The target is an integrase arm-type DNA-binding domain-containing protein from Halomonas, possibly a single domain of it: MSANNERRPLNQFNVRRLIDTEGWSEVWDTEVSGFHVRKTSKSASYRLSYRHPITHKRHTLTLGRADQIAFRDAKEAAAQTVSMLARQALSQQVEAVYNQCSATNQSS

The starting binder is a nanobody, numbered sequentially along its chain: EVQLVESGGGLVQTGDSLRLSCAASGSTLVIIFMAWFRQAPGKQRELVARVSVSGSTDYADFAKVRFTISRDTAKQTVYLQMSSLRPEDTAVYYCAVFLNDKNYWGQGTQVTVSS

In silico complex, binder last:
Amino acid sequence: MSANNERRPLNQFNVRRLIDTEGWSEVWDTEVSGFHVRKTSKSASYRLSYRHPITHKRHTLTLGRADQIAFRDAKEAAAQTVSMLARQALSQQVEAVYNQCSATNQSS
Amino acid sequence: EVQLVESGGGLVQTGDSLRLSCAASGSTLVIIFMAWFRQAPGKQRELVARVSVSGSTDYADFAKVRFTISRDTAKQTVYLQMSSLRPEDTAVYYCAVFLNDKNYWGQGTQVTVSS
Repeated sequence: MSANNERRPLNQFNVRRLIDTEGWSEVWDTEVSGFHVRKTSKSASYRLSYRHPITHKRHTLTLGRADQIAFRDAKEAAAQTVSMLARQALSQQVEAVYNQCSATNQSS
Repeated sequence: EVQLVESGGGLVQTGDSLRLSCAASGSTLVIIFMAWFRQAPGKQRELVARVSVSGSTDYADFAKVRFTISRDTAKQTVYLQMSSLRPEDTAVYYCAVFLNDKNYWGQGTQVTVSS
């Protein structure tokens, strides 16, 4: 858990500048929650941090290295992952209500 | 874990068309790239085409005119439409996907083009 993270609207241009700058940094996107770039002295990776909607545990995914995937694809994958996890949580809630309604019909 | 199921290979004649399909299942994570590779006997596996989550495509030079890659995000399925097939297209065609900083491969489907 980071206490102080730099945050800005990420785009392909400011990410390229970040990658070309020496040193360590971690910059978090203001548009897609949890999406960030982690830059080391020799490499950069696109990552997504999220809280699992069912287990409530925190996870960090490495989407890929910046020399392997384009910024646009990394951001799109991050956004779609967040949306998919939200749908999974909603579906689980609906299924739990349904199972409660049918649970009294069990016999054995 | 991602499981890949390829289909659509077979024996065809020069000039024929063929459509390969590959369905990905078993993942809750979004696939960054879906791709087709091929490997002819005695040769290294080579990229044919790939398509990104944003819809961007890359083709090998030999495929640019004659082959079309597409993906159906709802079905997590990638297709390769092959036209004007030639004997040199004979190979095992492999589906590949990239997610979570890792590549996953199908078992391959044989395409054989006779003269």

Every structure and outcome here comes from computer prediction, and none is a laboratory measurement.

Q: What does Phe33Asp+Val53Asn do to the starting binder, which serves as the baseline?

A: Predicted affinity decreases sharply, and the mutant cannot be placed reliably on the target. In the baseline, Phe33 in CDR1 rests on the target's Ile69, and Val53 in CDR2 lies against the target's helix at Asp73 and Glu76. Both substitutions replace hydrocarbon with polar groups, and Asp33 adds a charge beside a nonpolar partner. Either could be responsible.

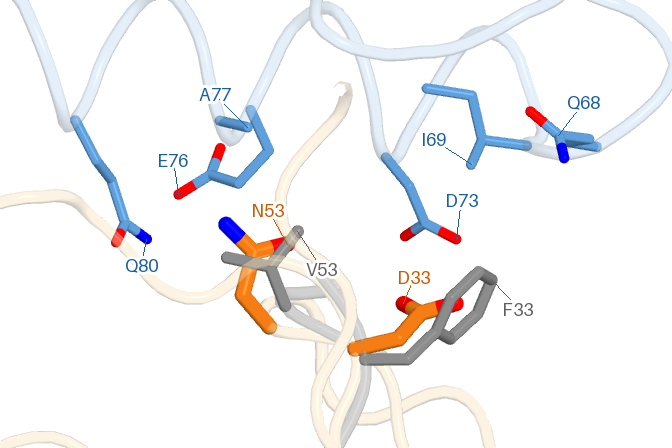
Val53Asn+Phe33Asp is laid onto the baseline's pose near the target's Ile69, Asp73 and Glu76, with old side chains gray, new ones orange and target residues blue. These views use one predicted model apiece and draw its polar contacts as dashes; some don't hold up in repeat predictions, and the text doesn't count them.

Q: How does Thr28Ser+Val30Thr in CDR1 compare?

A: Predicted affinity is essentially unchanged, so the baseline stays. Binder residue 28 only grazes the target's Met84 either way. Val30 packs against the target's Ala77, Gln80, Thr81 and Met84. The similarly shaped Thr30 keeps Ala77 and Gln80, gives up Met84, and hydrogen-bonds to Thr81 through both side chain and backbone. The binder's Asp101 also gains a backbone hydrogen bond with the target's Leu63. The new bonds may simply offset the lost packing.

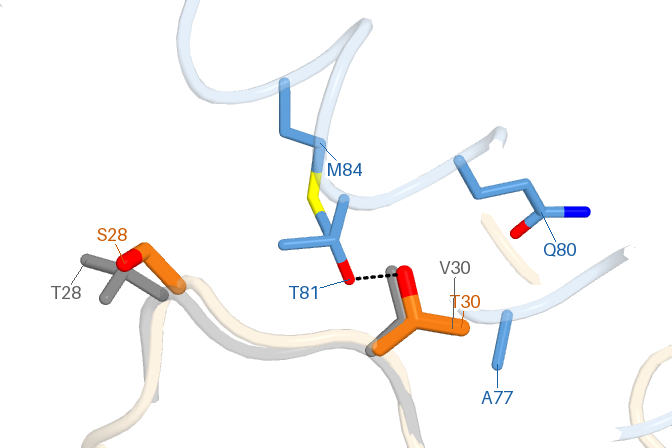
Val30Thr+Thr28Ser is shown with the target's Ala77, Gln80, Thr81 and Met84.

Q: What follows from Leu29Phe+Ser54Thr?

A: Predicted affinity increases, and this mutant becomes the baseline. The binder's Leu29 packs only on the target's Leu61, whereas the broader phenylalanine ring also reaches Tyr50 and Thr81. In CDR2, Thr54 keeps serine's side-chain hydrogen bond to the target's Asp73, though the backbone bond is absent from this model, and its packing spreads from Arg72 to Asp73 and Glu76. The binder's Asn100 also settles against Leu61. Both substitutions plausibly fill space, but their contributions cannot be separated.

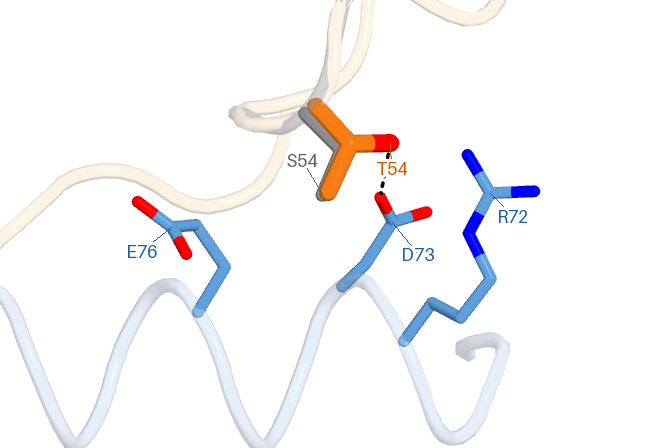
Ser54Thr is shown with the target's Arg72, Asp73 and Glu76.

Q: What happens with Val53Tyr+Thr54Arg?

A: The pair is computed to be strongly unfavorable, leaving no dependable pose. The binder's compact Val53 and Thr54 sit against the target helix around Asp73 and Glu76. Tyrosine and arginine need much more room, and arginine removes the hydroxyl that bonds to Asp73 while bringing positive charge toward the target's Arg72. Crowding is a reasonable guess.

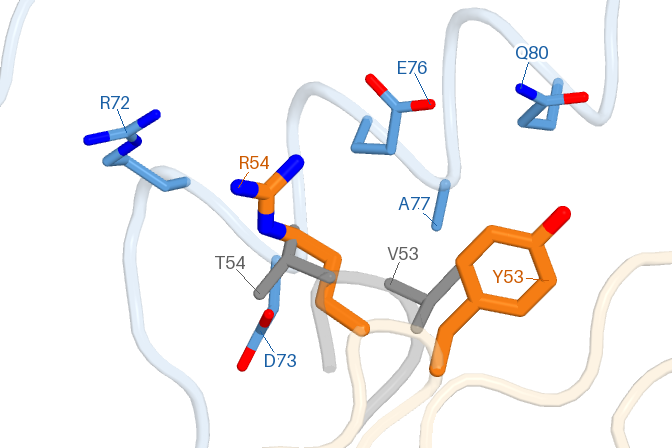
Thr54Arg+Val53Tyr is shown with the target's Arg72, Asp73, Glu76, Ala77 and Gln80.

Q: How does the binder respond to Ser52Tyr+Asn100Thr?

A: Predicted affinity decreases steeply, and the model finds no convincing arrangement. The baseline's Ser52 hydrogen-bonds to the target's Asp73, while Asn100 in CDR3 leans on the target's Leu61. Tyrosine retains a hydroxyl but carries it far from the backbone, so it probably cannot reproduce serine's short bond. A cost from Thr100 cannot be excluded.

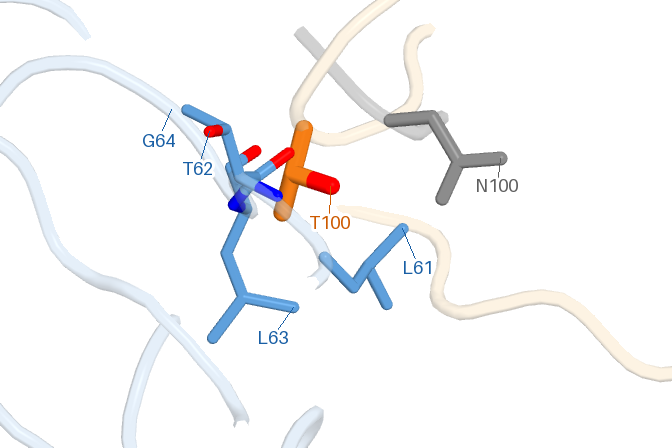
Asn100Thr is laid onto the baseline's pose beside the target's Leu61, Thr62, Leu63 and Gly64.

Q: What is the effect of Val53Ile alone?

A: It is computed to be favorable and is carried into the baseline. Isoleucine keeps valine's branched shape and its contacts with the target's Asp73 and Glu76, while the extra carbon extends the packing to Ala77 and Gln80, a turn farther along the helix. Better coverage of that surface likely explains the gain, which comes even though the binder's Phe29 loses contact with the target's Tyr50 and Thr81 in this model.

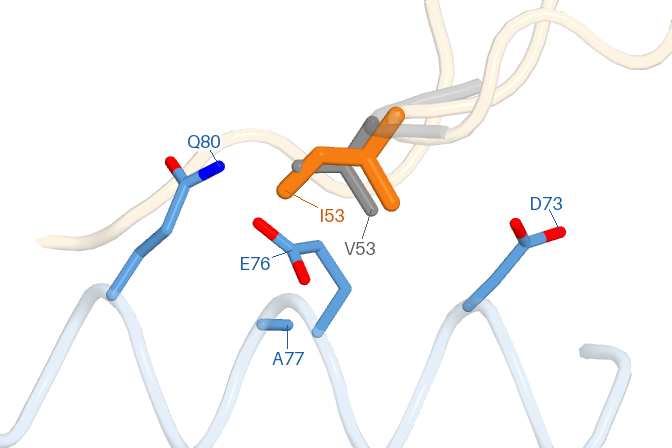
Val53Ile is shown with the target's Asp73, Glu76, Ala77 and Gln80.

Q: Where does Ser52Asp+Thr54Lys leave the design?

A: Predicted affinity decreases greatly, with no trustworthy pose. In the current baseline, Ser52 and Thr54 both hydrogen-bond to the target's Asp73, Thr54 through its backbone as well. Asp52 would set one negative charge against another. Lys54 might seem suited to the target's acidic residues, but it lacks the hydroxyl and would also neighbor the target's positive Arg72.

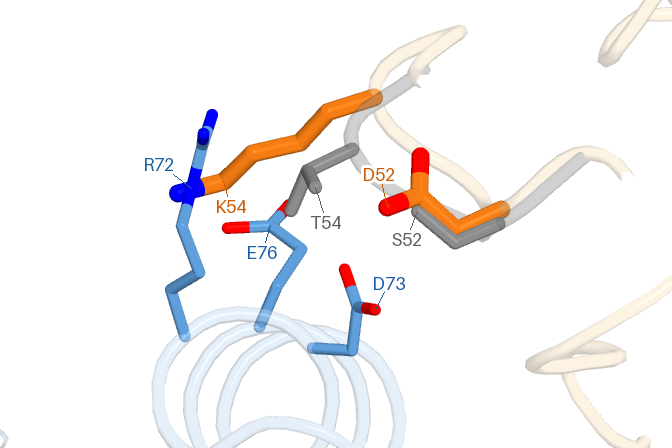
Thr54Lys+Ser52Asp is laid onto the baseline's pose near the target's Arg72, Asp73 and Glu76.

Q: How does Ile32Val+Thr54Ser fare?

A: It is computed to be unfavorable. Each substitution removes one carbon. The binder's Ile32 spans the target's Leu63, Ile69 and Ala77, but valine reaches only Ile69. Ser54 preserves the hydrogen bonds to the target's Asp73 and the contact with Arg72, yet stops packing on Asp73 and Glu76. The binder's Asp101 also loses its backbone bond with Leu63. Looser packing at either site could account for the decline.

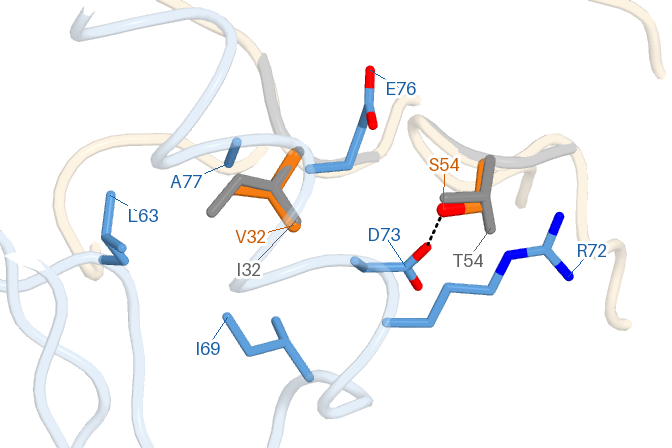
Thr54Ser+Ile32Val is shown with the target's Leu63, Ile69, Arg72, Asp73, Glu76 and Ala77.

Q: What comes of Phe33Leu+Asp101Gly?

A: The computed effect is about neutral, and the baseline is retained. Leucine takes over the binder's contact with the target's Ile69, suggesting that an aromatic ring is optional. Asp101 in CDR3 packs on the target's Thr62 and Gly64 and bonds, backbone to backbone, with Thr62 and Leu63. Glycine keeps only the Leu63 bond, so the aspartate side chain appears to contribute little.

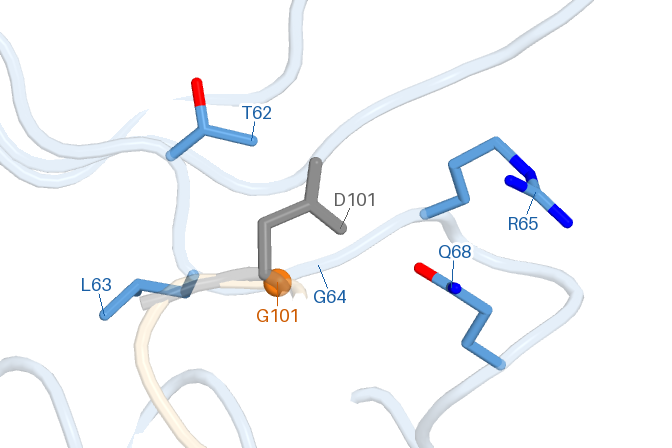
Asp101Gly is shown beside the target strand from Thr62 to Arg65, along with Gln68.

Q: What does Phe33Ile do by itself?

A: Predicted affinity hardly moves, leaving the baseline in place. The binder's Phe33 packs on the target's Ile69, while isoleucine merely brushes Ile69 and Gln68. Since weakening this contact has no clear cost, it is probably a minor part of the interface.

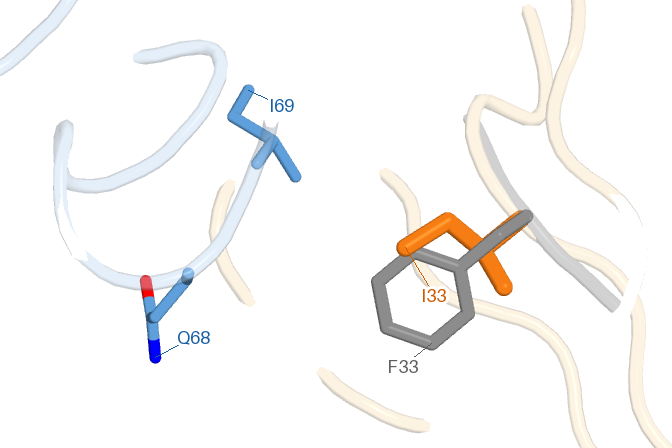
Phe33Ile is shown with the target's Gln68 and Ile69.

Q: What is the result of Ser52Gly+Asp101Tyr?

A: Predicted affinity decreases heavily. Without a hydroxyl, the binder's Gly52 cannot make serine's hydrogen bond to the target's Asp73, and new bonds to Asp73 from the binder's Ser56 and Ile53 backbone do not rescue the mutant. Tyr101 packs on the target's Thr62, Gly64 and Arg65 but loses the backbone bonds to Thr62 and Leu63, while the binder's Asn100 leaves the target's Leu61. Both the helix and strand contacts are disturbed, so neither substitution can be singled out.

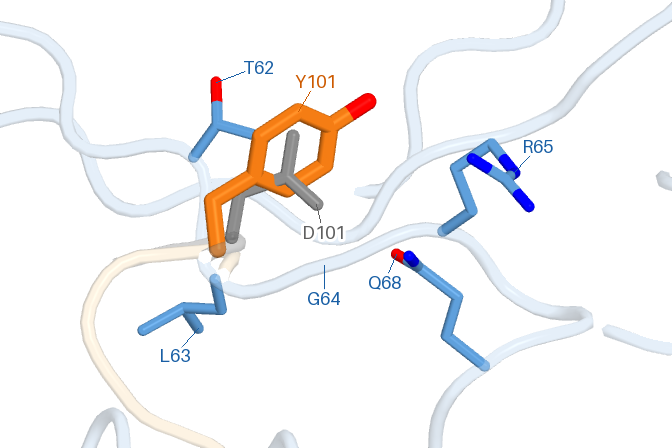
Asp101Tyr is shown with the target's Thr62, Leu63, Gly64, Arg65 and Gln68.

Q: How does Val30Ala+Ile32Glu turn out?

A: The combination is computed to be very unfavorable, and its position on the target becomes uncertain. Alanine shortens the binder's Val30, which lies on the target's Ala77, Gln80 and Thr81. Glutamate puts a charge where the binder's Ile32 meets the nonpolar Leu63, Ile69 and Ala77 of the target. Burying charge without a partner is usually costly, making Glu32 the likelier cause.

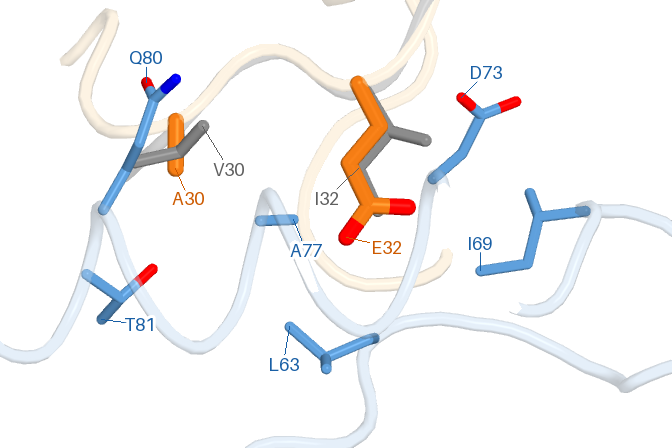
Ile32Glu+Val30Ala is laid onto the baseline's pose among the target's Leu63, Ile69, Ala77, Gln80 and Thr81.

Q: What does Thr54Arg+Phe98Gly bring?

A: Predicted affinity decreases. The binder's Arg54 still packs on the target's Arg72, Asp73 and Glu76, but it loses threonine's hydrogen bonds to Asp73 and sits close to the like-charged Arg72. In CDR3, Phe98 covers the target's Gly64, Gln68 and Ile69, whereas glycine makes no lasting contact. The binder's Phe33 also leaves Ile69, and its Asp101 loses the backbone bond to the target's Leu63. Repulsion and lost packing may both contribute. Since a pose survives here, Arg54 alone probably does not explain the collapse with Val53Tyr+Thr54Arg.

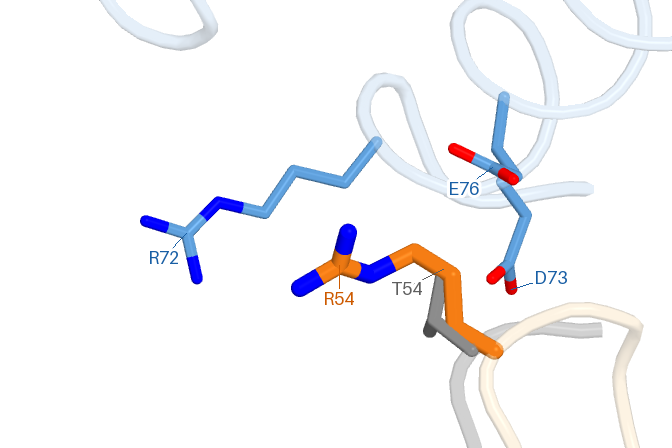
Thr54Arg is shown with the target's Arg72, Asp73 and Glu76.

Q: How does Phe33Tyr compare with the baseline?

A: Predicted affinity stays about level, and the substitution is not adopted. The binder's ring still rests on the target's Ile69, and the added hydroxyl hydrogen-bonds to the target's Asp73 and the backbone of Ala70. The contacts do not explain the lack of gain, though the new bonds may only replace bonds to water.

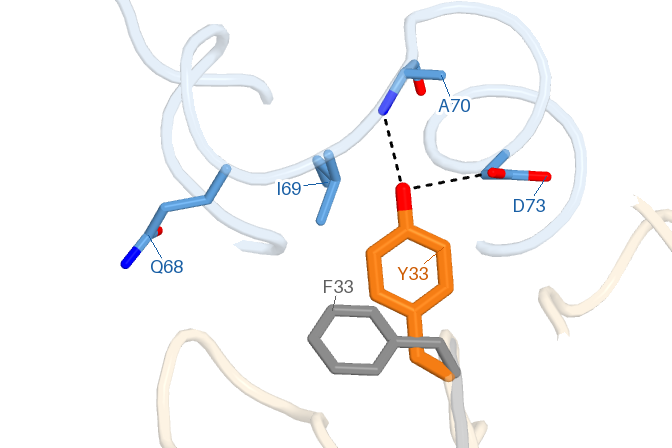
Phe33Tyr is shown with the target's Gln68, Ile69, Ala70 and Asp73.

Q: What happens with Val30Ala+Asn100Ala?

A: This pair is computed to be favorable, and both substitutions join the baseline. The binder's Ala30 keeps valine's contact with the target's Ala77 and trades packing on Gln80 and Thr81 for a backbone hydrogen bond to Thr81. Where Asn100 packs on the target's Leu61, alanine only skims Leu61, Thr62 and Leu63, and the binder's Phe98 loses contact with the target's Gly64. Smaller side chains may let the loops seat more comfortably, but the contacts do not settle which substitution helps. The result also strengthens the case against Glu32 in Val30Ala+Ile32Glu.

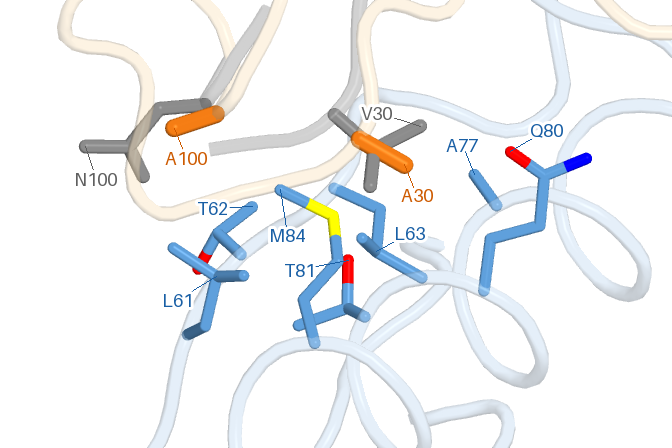
Val30Ala+Asn100Ala is shown with the target's Leu61, Thr62, Leu63, Ala77, Gln80, Thr81 and Met84.

Q: What is the outcome of Ala30Asp?

A: Predicted affinity decreases drastically, and no credible pose remains. The binder's Ala30 lies against the target's Ala77, with its backbone bonded to Thr81. Valine and threonine also fit here, so modest size is unlikely to be the problem. More probably, aspartate's charge is poorly accommodated against this uncharged stretch of helix.

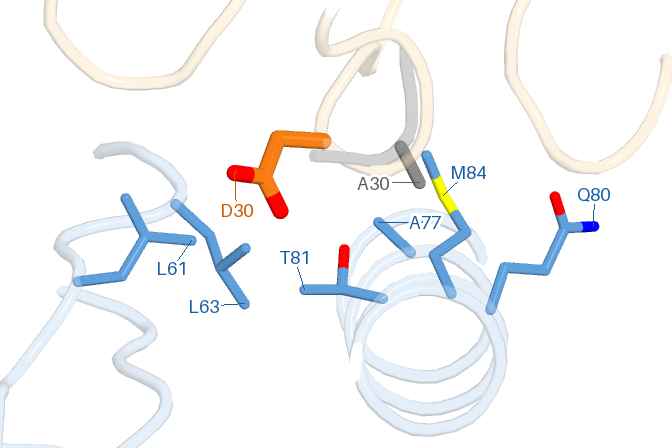
Ala30Asp is laid onto the baseline's pose near the target's Leu61, Leu63, Ala77, Gln80, Thr81 and Met84.

Q: What does Thr28Pro+Asp101Asn do?

A: There is no appreciable change in predicted affinity, so the baseline stands. The binder's Thr28 lightly touches the target's Thr81 and Met84, and proline just grazes Met84. Asn101 reproduces aspartate's packing on the target's Thr62 and Gly64 and its backbone bond with Leu63. As with glycine, the negative charge at binder position 101 seems dispensable.

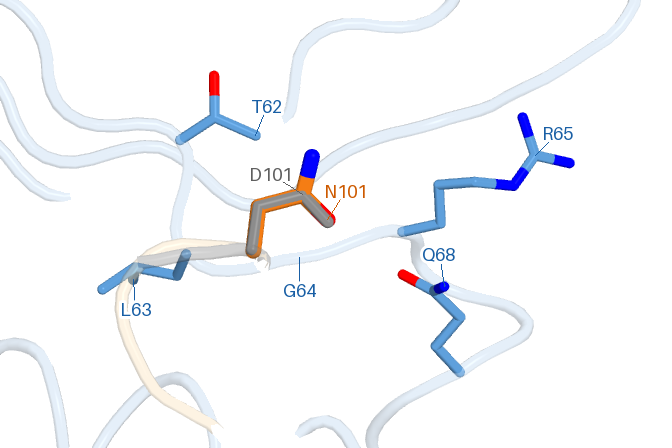
Asp101Asn is shown with the target's Thr62, Leu63, Gly64, Arg65 and Gln68.

Q: And what of Ala30Lys?

A: It is computed to be strongly unfavorable, with no reliable placement of the binder. Lysine brings a long, positive side chain to the spot where alanine nestles against the target's Ala77 and Thr81. Because each charge is damaging on its own, binder position 30 appears to need a compact, neutral residue.

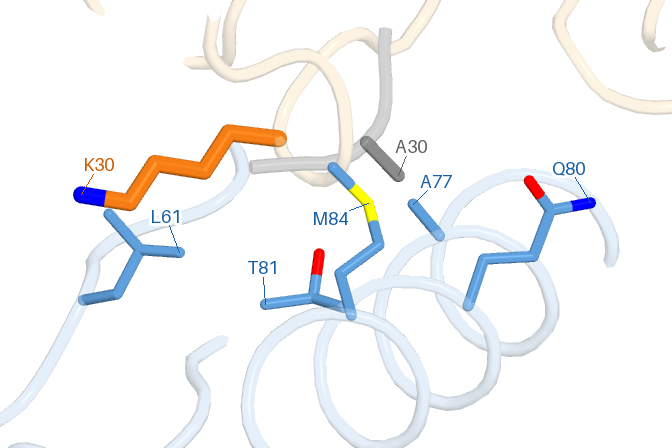
Ala30Lys is laid onto the baseline's pose near the target's Leu61, Ala77, Gln80, Thr81 and Met84.

Q: How does Ile32Val+Thr54Leu perform?

A: Predicted affinity decreases severely, and the pose becomes indeterminate. Valine shortens the binder side chain that spans the target's Leu63, Ile69 and Ala77. Leucine removes the hydroxyl from Thr54, which in this baseline hydrogen-bonds to the target's Arg72 and Asp73. Val32 does less harm alongside Ser54, which suggests that a bulkier, nonpolar residue at 54 adds to the damage, although the two baselines differ.

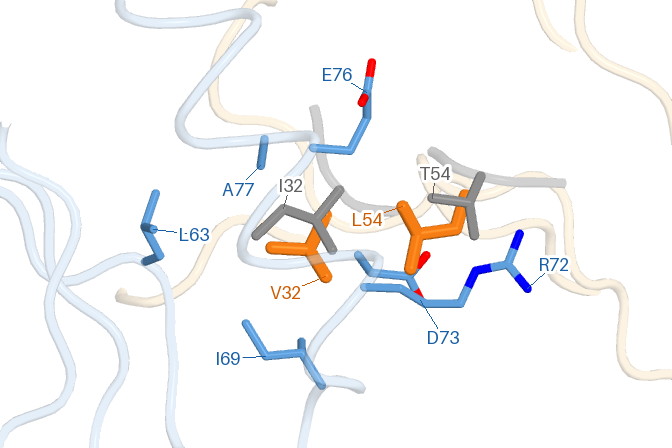
Thr54Leu+Ile32Val is laid onto the baseline's pose near the target's Leu63, Ile69, Arg72, Asp73, Glu76 and Ala77.

The best design carries Leu29Phe+Val30Ala+Val53Ile+Ser54Thr+Asn100Ala, with a confidently modelled interface and predicted affinity far above that of the starting binder: EVQLVESGGGLVQTGDSLRLSCAASGSTFAIIFMAWFRQAPGKQRELVARVSITGSTDYADFAKVRFTISRDTAKQTVYLQMSSLRPEDTAVYYCAVFLADKNYWGQGTQVTVSS

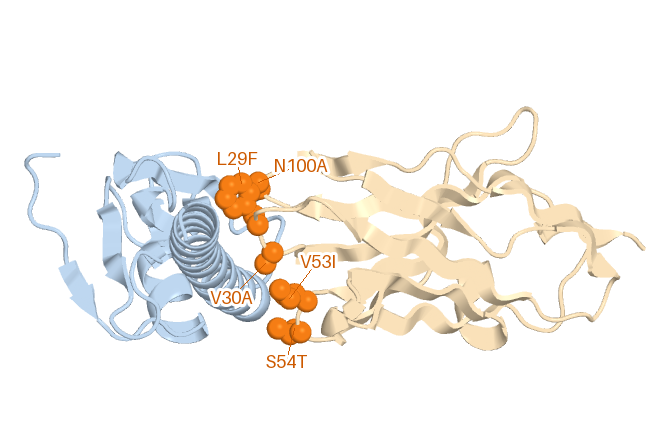
The whole final complex is shown with the target pale blue, the binder pale orange and the side chains that differ from the start as orange spheres.

For this target, the predictions favor a binder that fits closely against the helix from Arg72 to Thr81 and the neighboring strand. In CDR2, they favor small hydroxyl side chains, Ser52 and Thr54, bonded to the target's Asp73, with Ile53 covering the helix between them. In CDR1, they favor Phe29 against the target's Tyr50, Leu61 and Thr81, a compact neutral residue such as Ala30 against Ala77, and Ile32 across Leu63, Ile69 and Ala77. In CDR3, the favored design keeps Phe98 on the target's Ile69, a small Ala100, and a backbone bond from residue 101 to the target's Leu63.

Binder positions 28, 33 and 101 are more forgiving, accepting serine or proline, leucine, isoleucine or tyrosine, and glycine or asparagine, respectively. The predictions argue against charge at binder position 30 and, less directly because those substitutions come in pairs, against charge or shortening at 32, loss of the small hydroxyl side chains at 52 and 54, and asparagine or tyrosine at 53.